Designing an antibody Fv against TsaE

The target was the tRNA threonylcarbamoyladenosine biosynthesis protein TsaE from Lentisphaerota.

Target sequence (residues named without a prefix): MASQIPFGSVVALHGNLGAGKTVFARGFARGLGVSQVVSSPTFTLVQEYPLKNNKWLYHLDMYRIDNYRAALAFGVDEYFEDKDAVVLVEWAERVAEILPENLFIVNIRRIEDDTREITVEHPAP

Starting Fv (heavy chain H: and light chain L:, each numbered sequentially): VH: QVQLQQPGAELVKPGASVKLSCKASGYNLKYYEIHWVKQRPGRGLEWIGRILVSYGTTAYNEKFKSKATLTVDKPSSTAYMALSSLTSADSAVYYCARTNVLSGGYFAYWGQGTTLTVSS VL: QAVVTQESALTTSPGETVTLTCRSSTGAITADHDLNWVQEKPDHLFTGLIGGVTNRMPGVPARFSGSLIGDKAALTITGGQTEDEAIYFCALYYIQHWVFGGGTKLTVL

The two are predicted to dock like this:
Amino acid sequence: MASQIPFGSVVALHGNLGAGKTVFARGFARGLGVSQVVSSPTFTLVQEYPLKNNKWLYHLDMYRIDNYRAALAFGVDEYFEDKDAVVLVEWAERVAEILPENLFIVNIRRIEDDTREITVEHPAP
Amino acid sequence: QVQLQQPGAELVKPGASVKLSCKASGYNLKYYEIHWVKQRPGRGLEWIGRILVSYGTTAYNEKFKSKATLTVDKPSSTAYMALSSLTSADSAVYYCARTNVLSGGYFAYWGQGTTLTVSS
Amino acid sequence: QAVVTQESALTTSPGETVTLTCRSSTGAITADHDLNWVQEKPDHLFTGLIGGVTNRMPGVPARFSGSLIGDKAALTITGGQTEDEAIYFCALYYIQHWVFGGGTKLTVL
Repeated sequence: MASQIPFGSVVALHGNLGAGKTVFARGFARGLGVSQVVSSPTFTLVQEYPLKNNKWLYHLDMYRIDNYRAALAFGVDEYFEDKDAVVLVEWAERVAEILPENLFIVNIRRIEDDTREITVEHPAP
Repeated sequence: QVQLQQPGAELVKPGASVKLSCKASGYNLKYYEIHWVKQRPGRGLEWIGRILVSYGTTAYNEKFKSKATLTVDKPSSTAYMALSSLTSADSAVYYCARTNVLSGGYFAYWGQGTTLTVSS
Repeated sequence: QAVVTQESALTTSPGETVTLTCRSSTGAITADHDLNWVQEKPDHLFTGLIGGVTNRMPGVPARFSGSLIGDKAALTITGGQTEDEAIYFCALYYIQHWVFGGGTKLTVL
């Protein structure tokens, strides 16, 4: 999945606690070439991972952001606009008003004890 | 101030088709999923399907795949459910309900329902 | 196919605490399931109460709470009021499909 998402794209990631978001985020980052351990940056809001060819993975967690105006004050929109990056954003509903048109939407849902469903919504070409 | 507006009633003949509407209003309509639910007396609720307004993508209950077709008109923020080859078993109240695809399945807001009567 | 089972009817009194339950034929309900509680009042008035098993939706009175009891989801009304007389539906997500229970009619006497 990660290799099919062009740089300049934003990926909104949703799942209930324990649904598998951390496993997905780690696999997504590994697919882009990140060797570091990836965890949600809930308190720091943003974690940046350098990639080859001066590209980036930005991992954002908007859990602590009250609304899109607070996110704009922190400069969150600048991460979404970076053409040299892929952005993975959790709790994206907190900033829905500033999300770009090229948004990929990923939902991870519990089905059974050891089974998860991953759904992906794509922007229309 | 999220609102889902549905016509109150539709009367149609067996064998015909009908297109039920659900007009959404409020802020930030882009990421709404509009769900359709059938209610017959004593039969509880049956989920028919949903459509993501911004992308037009759908998911259907297998039971209704040959009966229902979901579409959306983005400029008017109106979702539609077309029901084909109507029979008396299709007489029911049909609700639309809204979730936000960014935050998962929370059925916070419902339309008032359209009562469909299929009668000779 | 998944089947969601609820009590058909329950009776309570103003000020009392009542608990409604929701069971899935596919196994135990856990906190990471996508499960809703929805209220139907007269004249087809539907309102969402709980999502994600435990999370109260905006504007829902604090007397409504969602929880787990063993393998089942539960809706608890603490200090029930006469306006809580309604039908309560449980809805569970299963493989791109939502399944509703038969509904519990709550009578407040």

All structures and outcomes here were computed predictions, and none was confirmed by experiment.

Round 1 paired H:K30→N with H:Y31→R in CDR-H1. H:K30 had formed a salt bridge with E101, while H:Y31 had rested against A96, L99, L103 and I105. What the pair did to predicted binding was weaken it, so the starting design remained the current lead. H:N30 found no lasting partner, and H:R31 hydrogen bonded to the backbone of L99 and P100 instead of covering the hydrophobic patch. Losing the salt bridge, the aromatic packing or both could explain the drop.

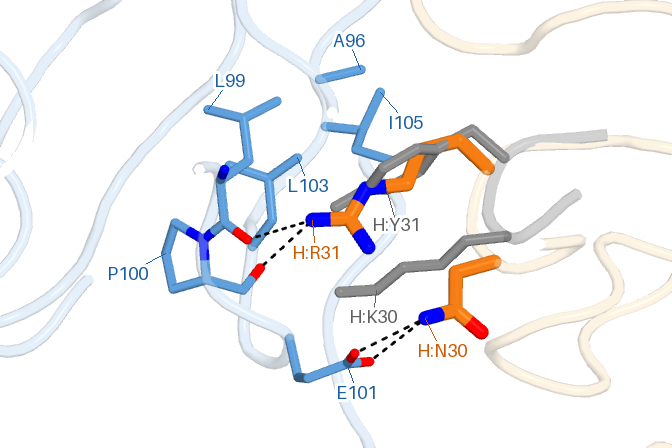
H:K30→N and H:Y31→R near A96, L99, P100 and E101, with old side chains gray, new ones orange and target residues blue. Each close-up shows one of several predicted models, with close polar atoms joined by dashes; the text follows the consensus of the predictions, so the two can differ.

Round 2 combined H:Y31→F, on the same patch, with L:G52→S in CDR-L2, where the glycine had grazed N16. The variant was predicted to bind about as well as the current lead and was not kept. H:F31 held on to L99, L103 and I105, though not A96, and L:S52 hydrogen bonded to N16. The ring at H:31 probably mattered more than its hydroxyl, although the two changes might have offset each other.

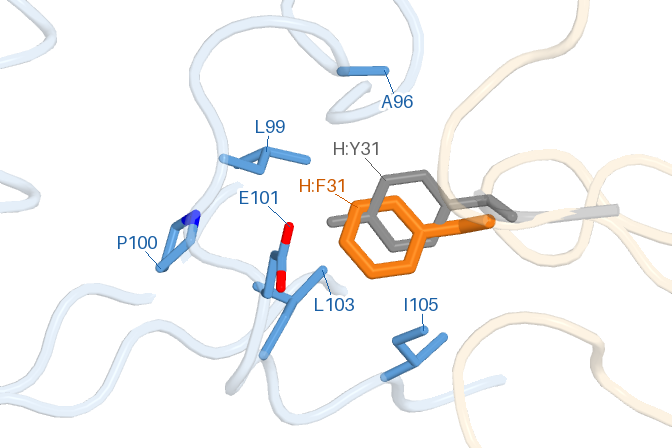
H:Y31→F beside A96, L99, L103 and I105.

Round 3 tried L:T26→I in CDR-L1, where the threonine had only brushed E112. Modelled binding strength seemed far lower than for the current lead, and the change was dropped. The variant could not be placed reliably on the target, and so faint an original contact did not explain so large a loss.

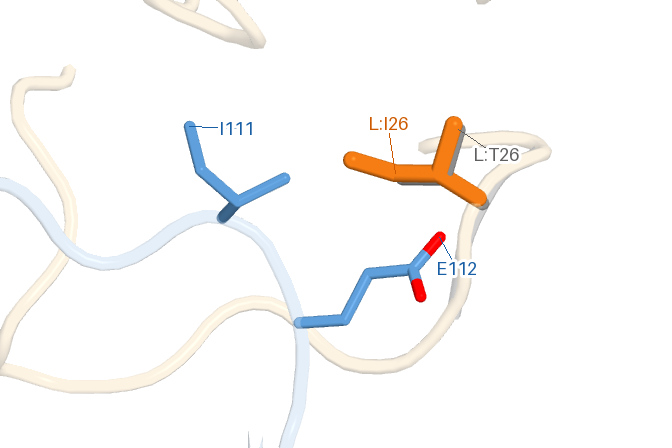
L:T26→I near I111 and E112.

Round 4 made L:D34→N in CDR-L1, replacing a salt-bridge partner of R109. When introduced into this binder, the change had essentially no effect on predicted binding, and the aspartate stayed. L:N34 lay against R109 and hydrogen bonded to N16, which may have made up for the missing charge.

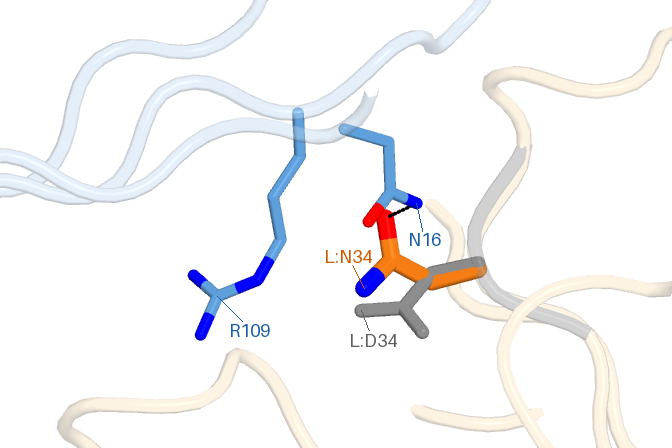
L:D34→N with N16 and R109.

Round 5 joined H:L52→M in CDR-H2 to H:G104→V in CDR-H3. The leucine had packed against E121, and the glycine had lightly touched H14, N107 and R109. The predicted outcome was a loss of affinity, and neither change was kept. H:M52 only skimmed I105 and E121, while H:V104 met N16 and made a backbone hydrogen bond to H14. H:Y27 gained a bond to E97, but H:Y31 and H:L102 came off A96, and H:S103 off E93. The valine may have displaced its loop, though the methionine could also have been responsible.

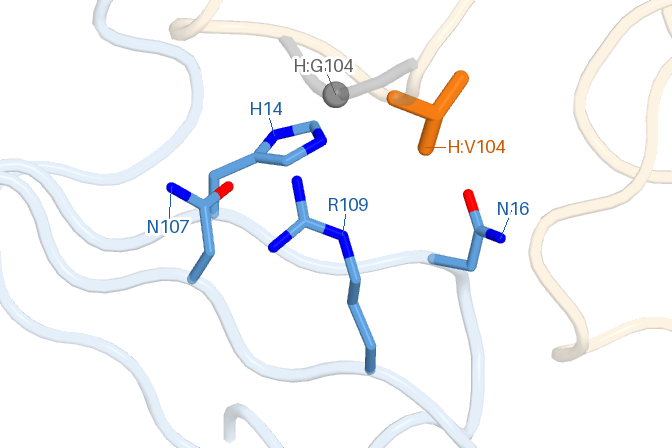
H:G104→V among H14, N16, N107 and R109.

Round 6 tested H:N28→S at a CDR-H1 position with no consistent target contact. What it did to computed binding was leave it about as it was, so the current lead stood. The serine found no partner either, as might be expected outside the working interface.

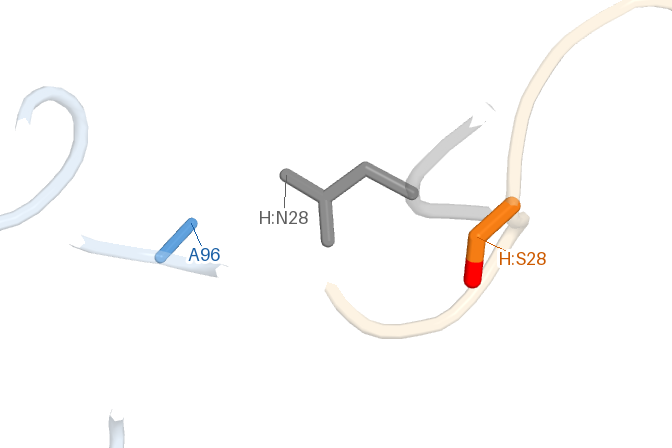
H:N28→S shown with A96.

Round 7 brought together L:A28→T in CDR-L1 and L:I95→F in CDR-L3. The alanine had made no stable contact, and the isoleucine had leaned on I111. The variant was predicted to bind more avidly than the current lead and took its place, carrying both changes forward. L:F95 reached T115 as well as I111, while L:T28 still had no regular partner. Broader coverage by the ring was a plausible reason, but neither change was tested alone.

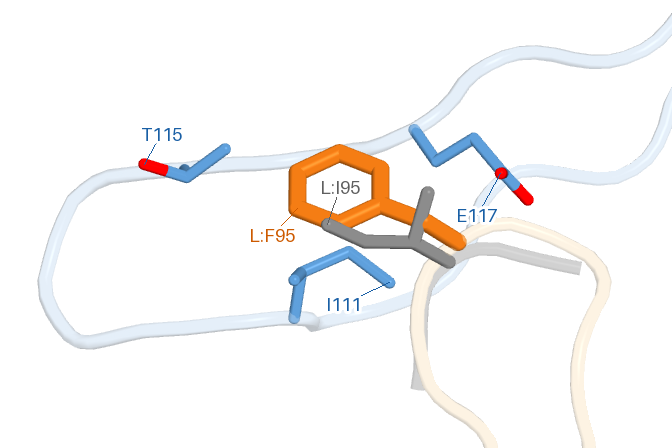
L:I95→F beside I111, T115 and E117.

Round 8 made L:Y93→W in CDR-L3. The tyrosine had packed against R109, I111 and E117 and hydrogen bonded to both charged residues. Predicted binding strength seemed lower than for the current lead, so the tyrosine stayed. L:W93 retained only the packing with R109 and the bond to E117. Among other shifts, L:D32 lost its backbone bond to N16 and L:Q96 left T119. The smaller phenol probably fitted this partly charged site better than an indole could.

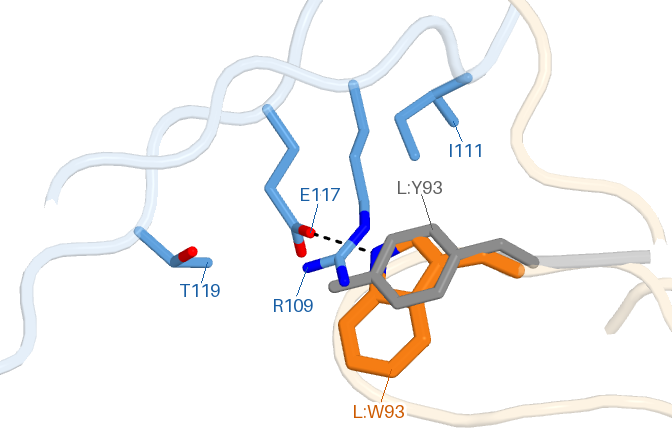
L:Y93→W among R109, I111, E117 and T119.

Round 9 tried L:D32→Q in CDR-L1. The aspartate had formed salt bridges with R110 and R116, touched G18 and bonded to N16 through its backbone. In this binder, the change severely impaired predicted binding and was discarded. No dependable bound arrangement emerged. A short, negatively charged side chain likely suited the two arginines in a way that the longer, neutral glutamine could not.

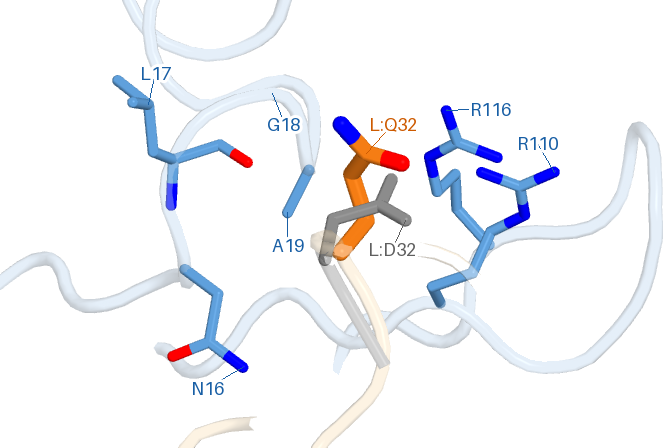
L:D32→Q near N16, G18, R110 and R116.

Round 10 combined H:V101→Y in CDR-H3 with L:D34→Y. The valine had contacted I105 and made a backbone hydrogen bond to N107, and the aspartate had paired with R109. The computed outcome was reduced affinity, leaving the current lead in place. H:Y101 touched I105 and E121 and bonded to N107, and L:Y34 lay against R109. A few contacts appeared elsewhere, but H:S103 lost both H14 and E93, and H:Y31 lost A96. One or both rings may have been too bulky to leave CDR-H3 seated as before.

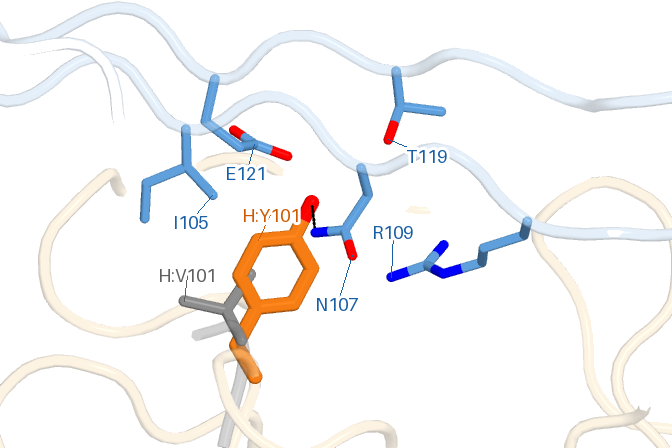
H:V101→Y beside I105, N107 and E121.

Round 11 returned to H:N28→S, now in a design where the asparagine just reached E97. Its effect on predicted binding was again to leave it roughly unchanged, and it was not adopted. H:S28 had no persistent contact, and a new bond from H:Y31 to the P100 backbone brought no evident benefit.

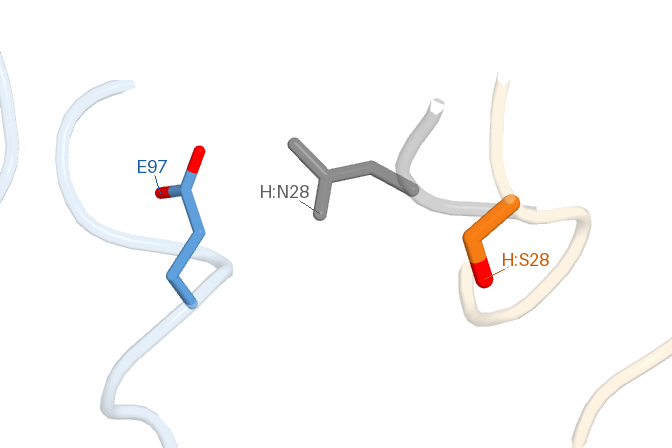
H:N28→S shown with E97.

Round 12 changed two CDR-H3 neighbors, H:L102→D and H:S103→W. The leucine had sat against E93, A96 and I105, and the serine had touched E93 and bonded to H14 through its backbone. The variant was expected to bind far less avidly than the current lead and was set aside. H:D102 scarcely reached E93 and A96, H:W103 lay against H14 and I105, and H:V101 lost its hold on I105 and N107. A carboxylate on a hydrophobic surface beside E93 was probably unfavorable, and the tryptophan's bulk may have added to the disruption.

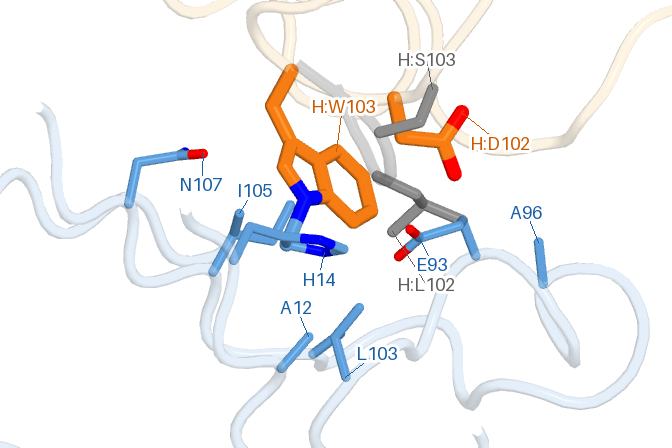
H:L102→D and H:S103→W near H14, E93, A96 and I105.

Round 13 tested L:F95→Y, adding a hydroxyl to the ring that covered I111 and T115. Modelled binding strength seemed level with the current lead, which kept its phenylalanine. L:Y95 packed against I111 alone, suggesting that the T115 contact was not essential for an aromatic residue here.

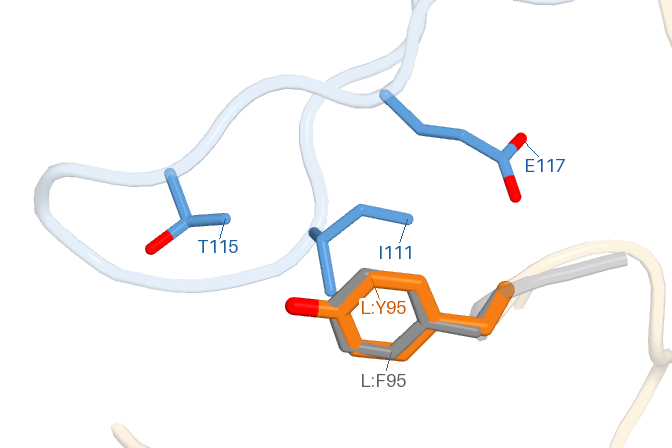
L:F95→Y beside I111, T115 and E117.

Round 14 made H:Y31→W over the patch of A96, L99, L103 and I105. Introduced on its own, the change improved predicted binding and became part of the current lead. H:W31 kept all four contacts and added a hydrogen bond to the A96 backbone, while H:L102 gained contact with L99. The indole likely suited this site because it offered a broad hydrophobic face together with an NH for a backbone carbonyl.

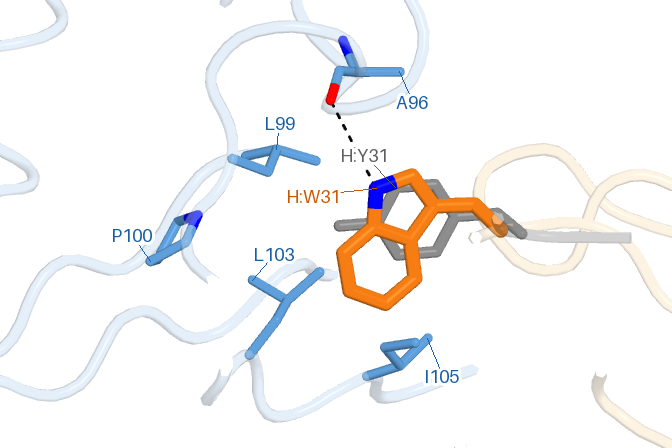
H:Y31→W beside A96, L99, L103 and I105.

Round 15 paired H:L102→G with L:Y93→F. The leucine had covered E93, A96, L99 and I105, and the tyrosine had packed against R109, I111 and E117, hydrogen bonding to R109 and E117. The predicted outcome was a large loss of affinity, and both changes were dropped. There was no trustworthy pose to inspect. The pair removed a hydrophobic side chain and a hydrogen-bonding hydroxyl at once, so either or both could have been the cause.

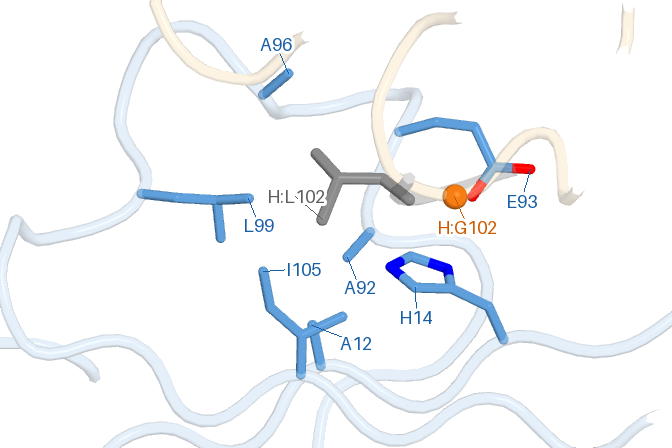
H:L102→G among E93, A96, L99 and I105.

Round 16 tried L:T30→A in CDR-L1, where the threonine had hydrogen bonded to R110. What this did to predicted binding was strengthen it, and the variant became the current lead. L:A30 only grazed R110, and L:H33 lost a backbone bond to N16, so the contacts did not account for the gain.

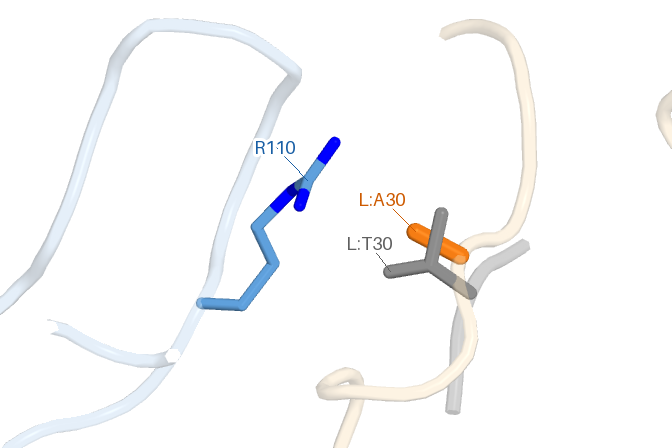
L:T30→A next to R110.

Round 17 made H:G104→P at the glycine lying loosely against H14, N107 and R109. The variant was predicted to bind less avidly than the current lead and was not kept. H:P104 made only slight contact with N16. Although L:T26 gained packing with E112, H:S103 lost its backbone bond to H14, H:L102 left L99 and L:D32 left G18. Together with the valine variant, this suggested that the loop relied on glycine's small size or backbone freedom.

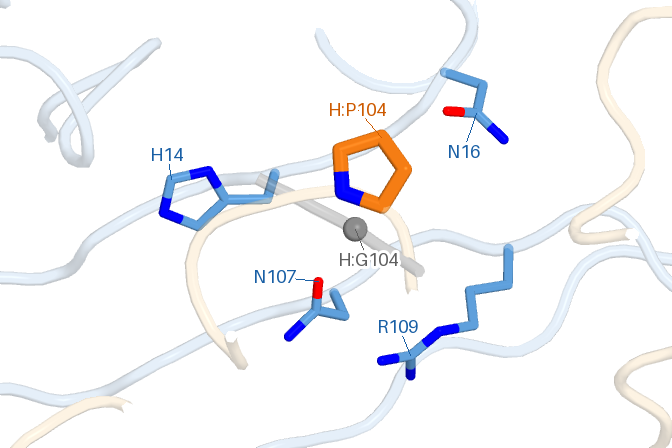
H:G104→P among H14, N16, N107 and R109.

The best design overall came from round 16. It carried H:Y31→W, L:A28→T, L:T30→A and L:I95→F, had a confidently modelled interface and was predicted to bind far better than the starting Fv.

Final sequence: VH: QVQLQQPGAELVKPGASVKLSCKASGYNLKWYEIHWVKQRPGRGLEWIGRILVSYGTTAYNEKFKSKATLTVDKPSSTAYMALSSLTSADSAVYYCARTNVLSGGYFAYWGQGTTLTVSS VL: QAVVTQESALTTSPGETVTLTCRSSTGTIAADHDLNWVQEKPDHLFTGLIGGVTNRMPGVPARFSGSLIGDKAALTITGGQTEDEAIYFCALYYFQHWVFGGGTKLTVL

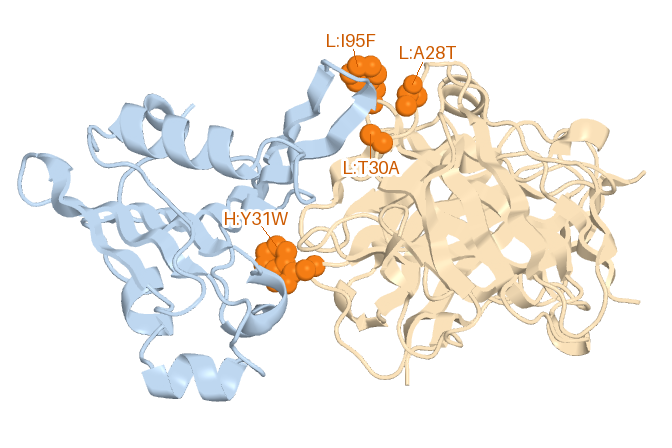
The whole final complex, with the target pale blue, the binder pale orange and side chains that differ from the start as orange spheres.

On the heavy chain, the predictions favored hydrophobic cover for the target's A96, L99, L103 and I105. That meant an aromatic at H:31, with tryptophan the best of those tried, and leucine at H:102 flanked by compact H:V101, H:S103 and H:G104. Around this core, H:K30 paired with E101, and H:R50, H:L52, H:Y55 and H:T57 gathered at E121, although none of these five was tested individually.

On the light chain, they favored aspartate at L:32 for R110 and R116, tyrosine at L:93 for R109 and E117, and probably an aromatic at L:95 over I111. Alanine at L:30 and threonine at L:26 were preferred for reasons the contacts did not reveal, while H:28 tolerated serine and L:34 asparagine.

The predictions argued against glutamine at L:32, tryptophan at L:93 and proline at H:104. Less certainly, because the changes came in pairs, they also disfavored putting charge on the hydrophobic patch, stripping the H:102 side chain and crowding CDR-H3 with large rings.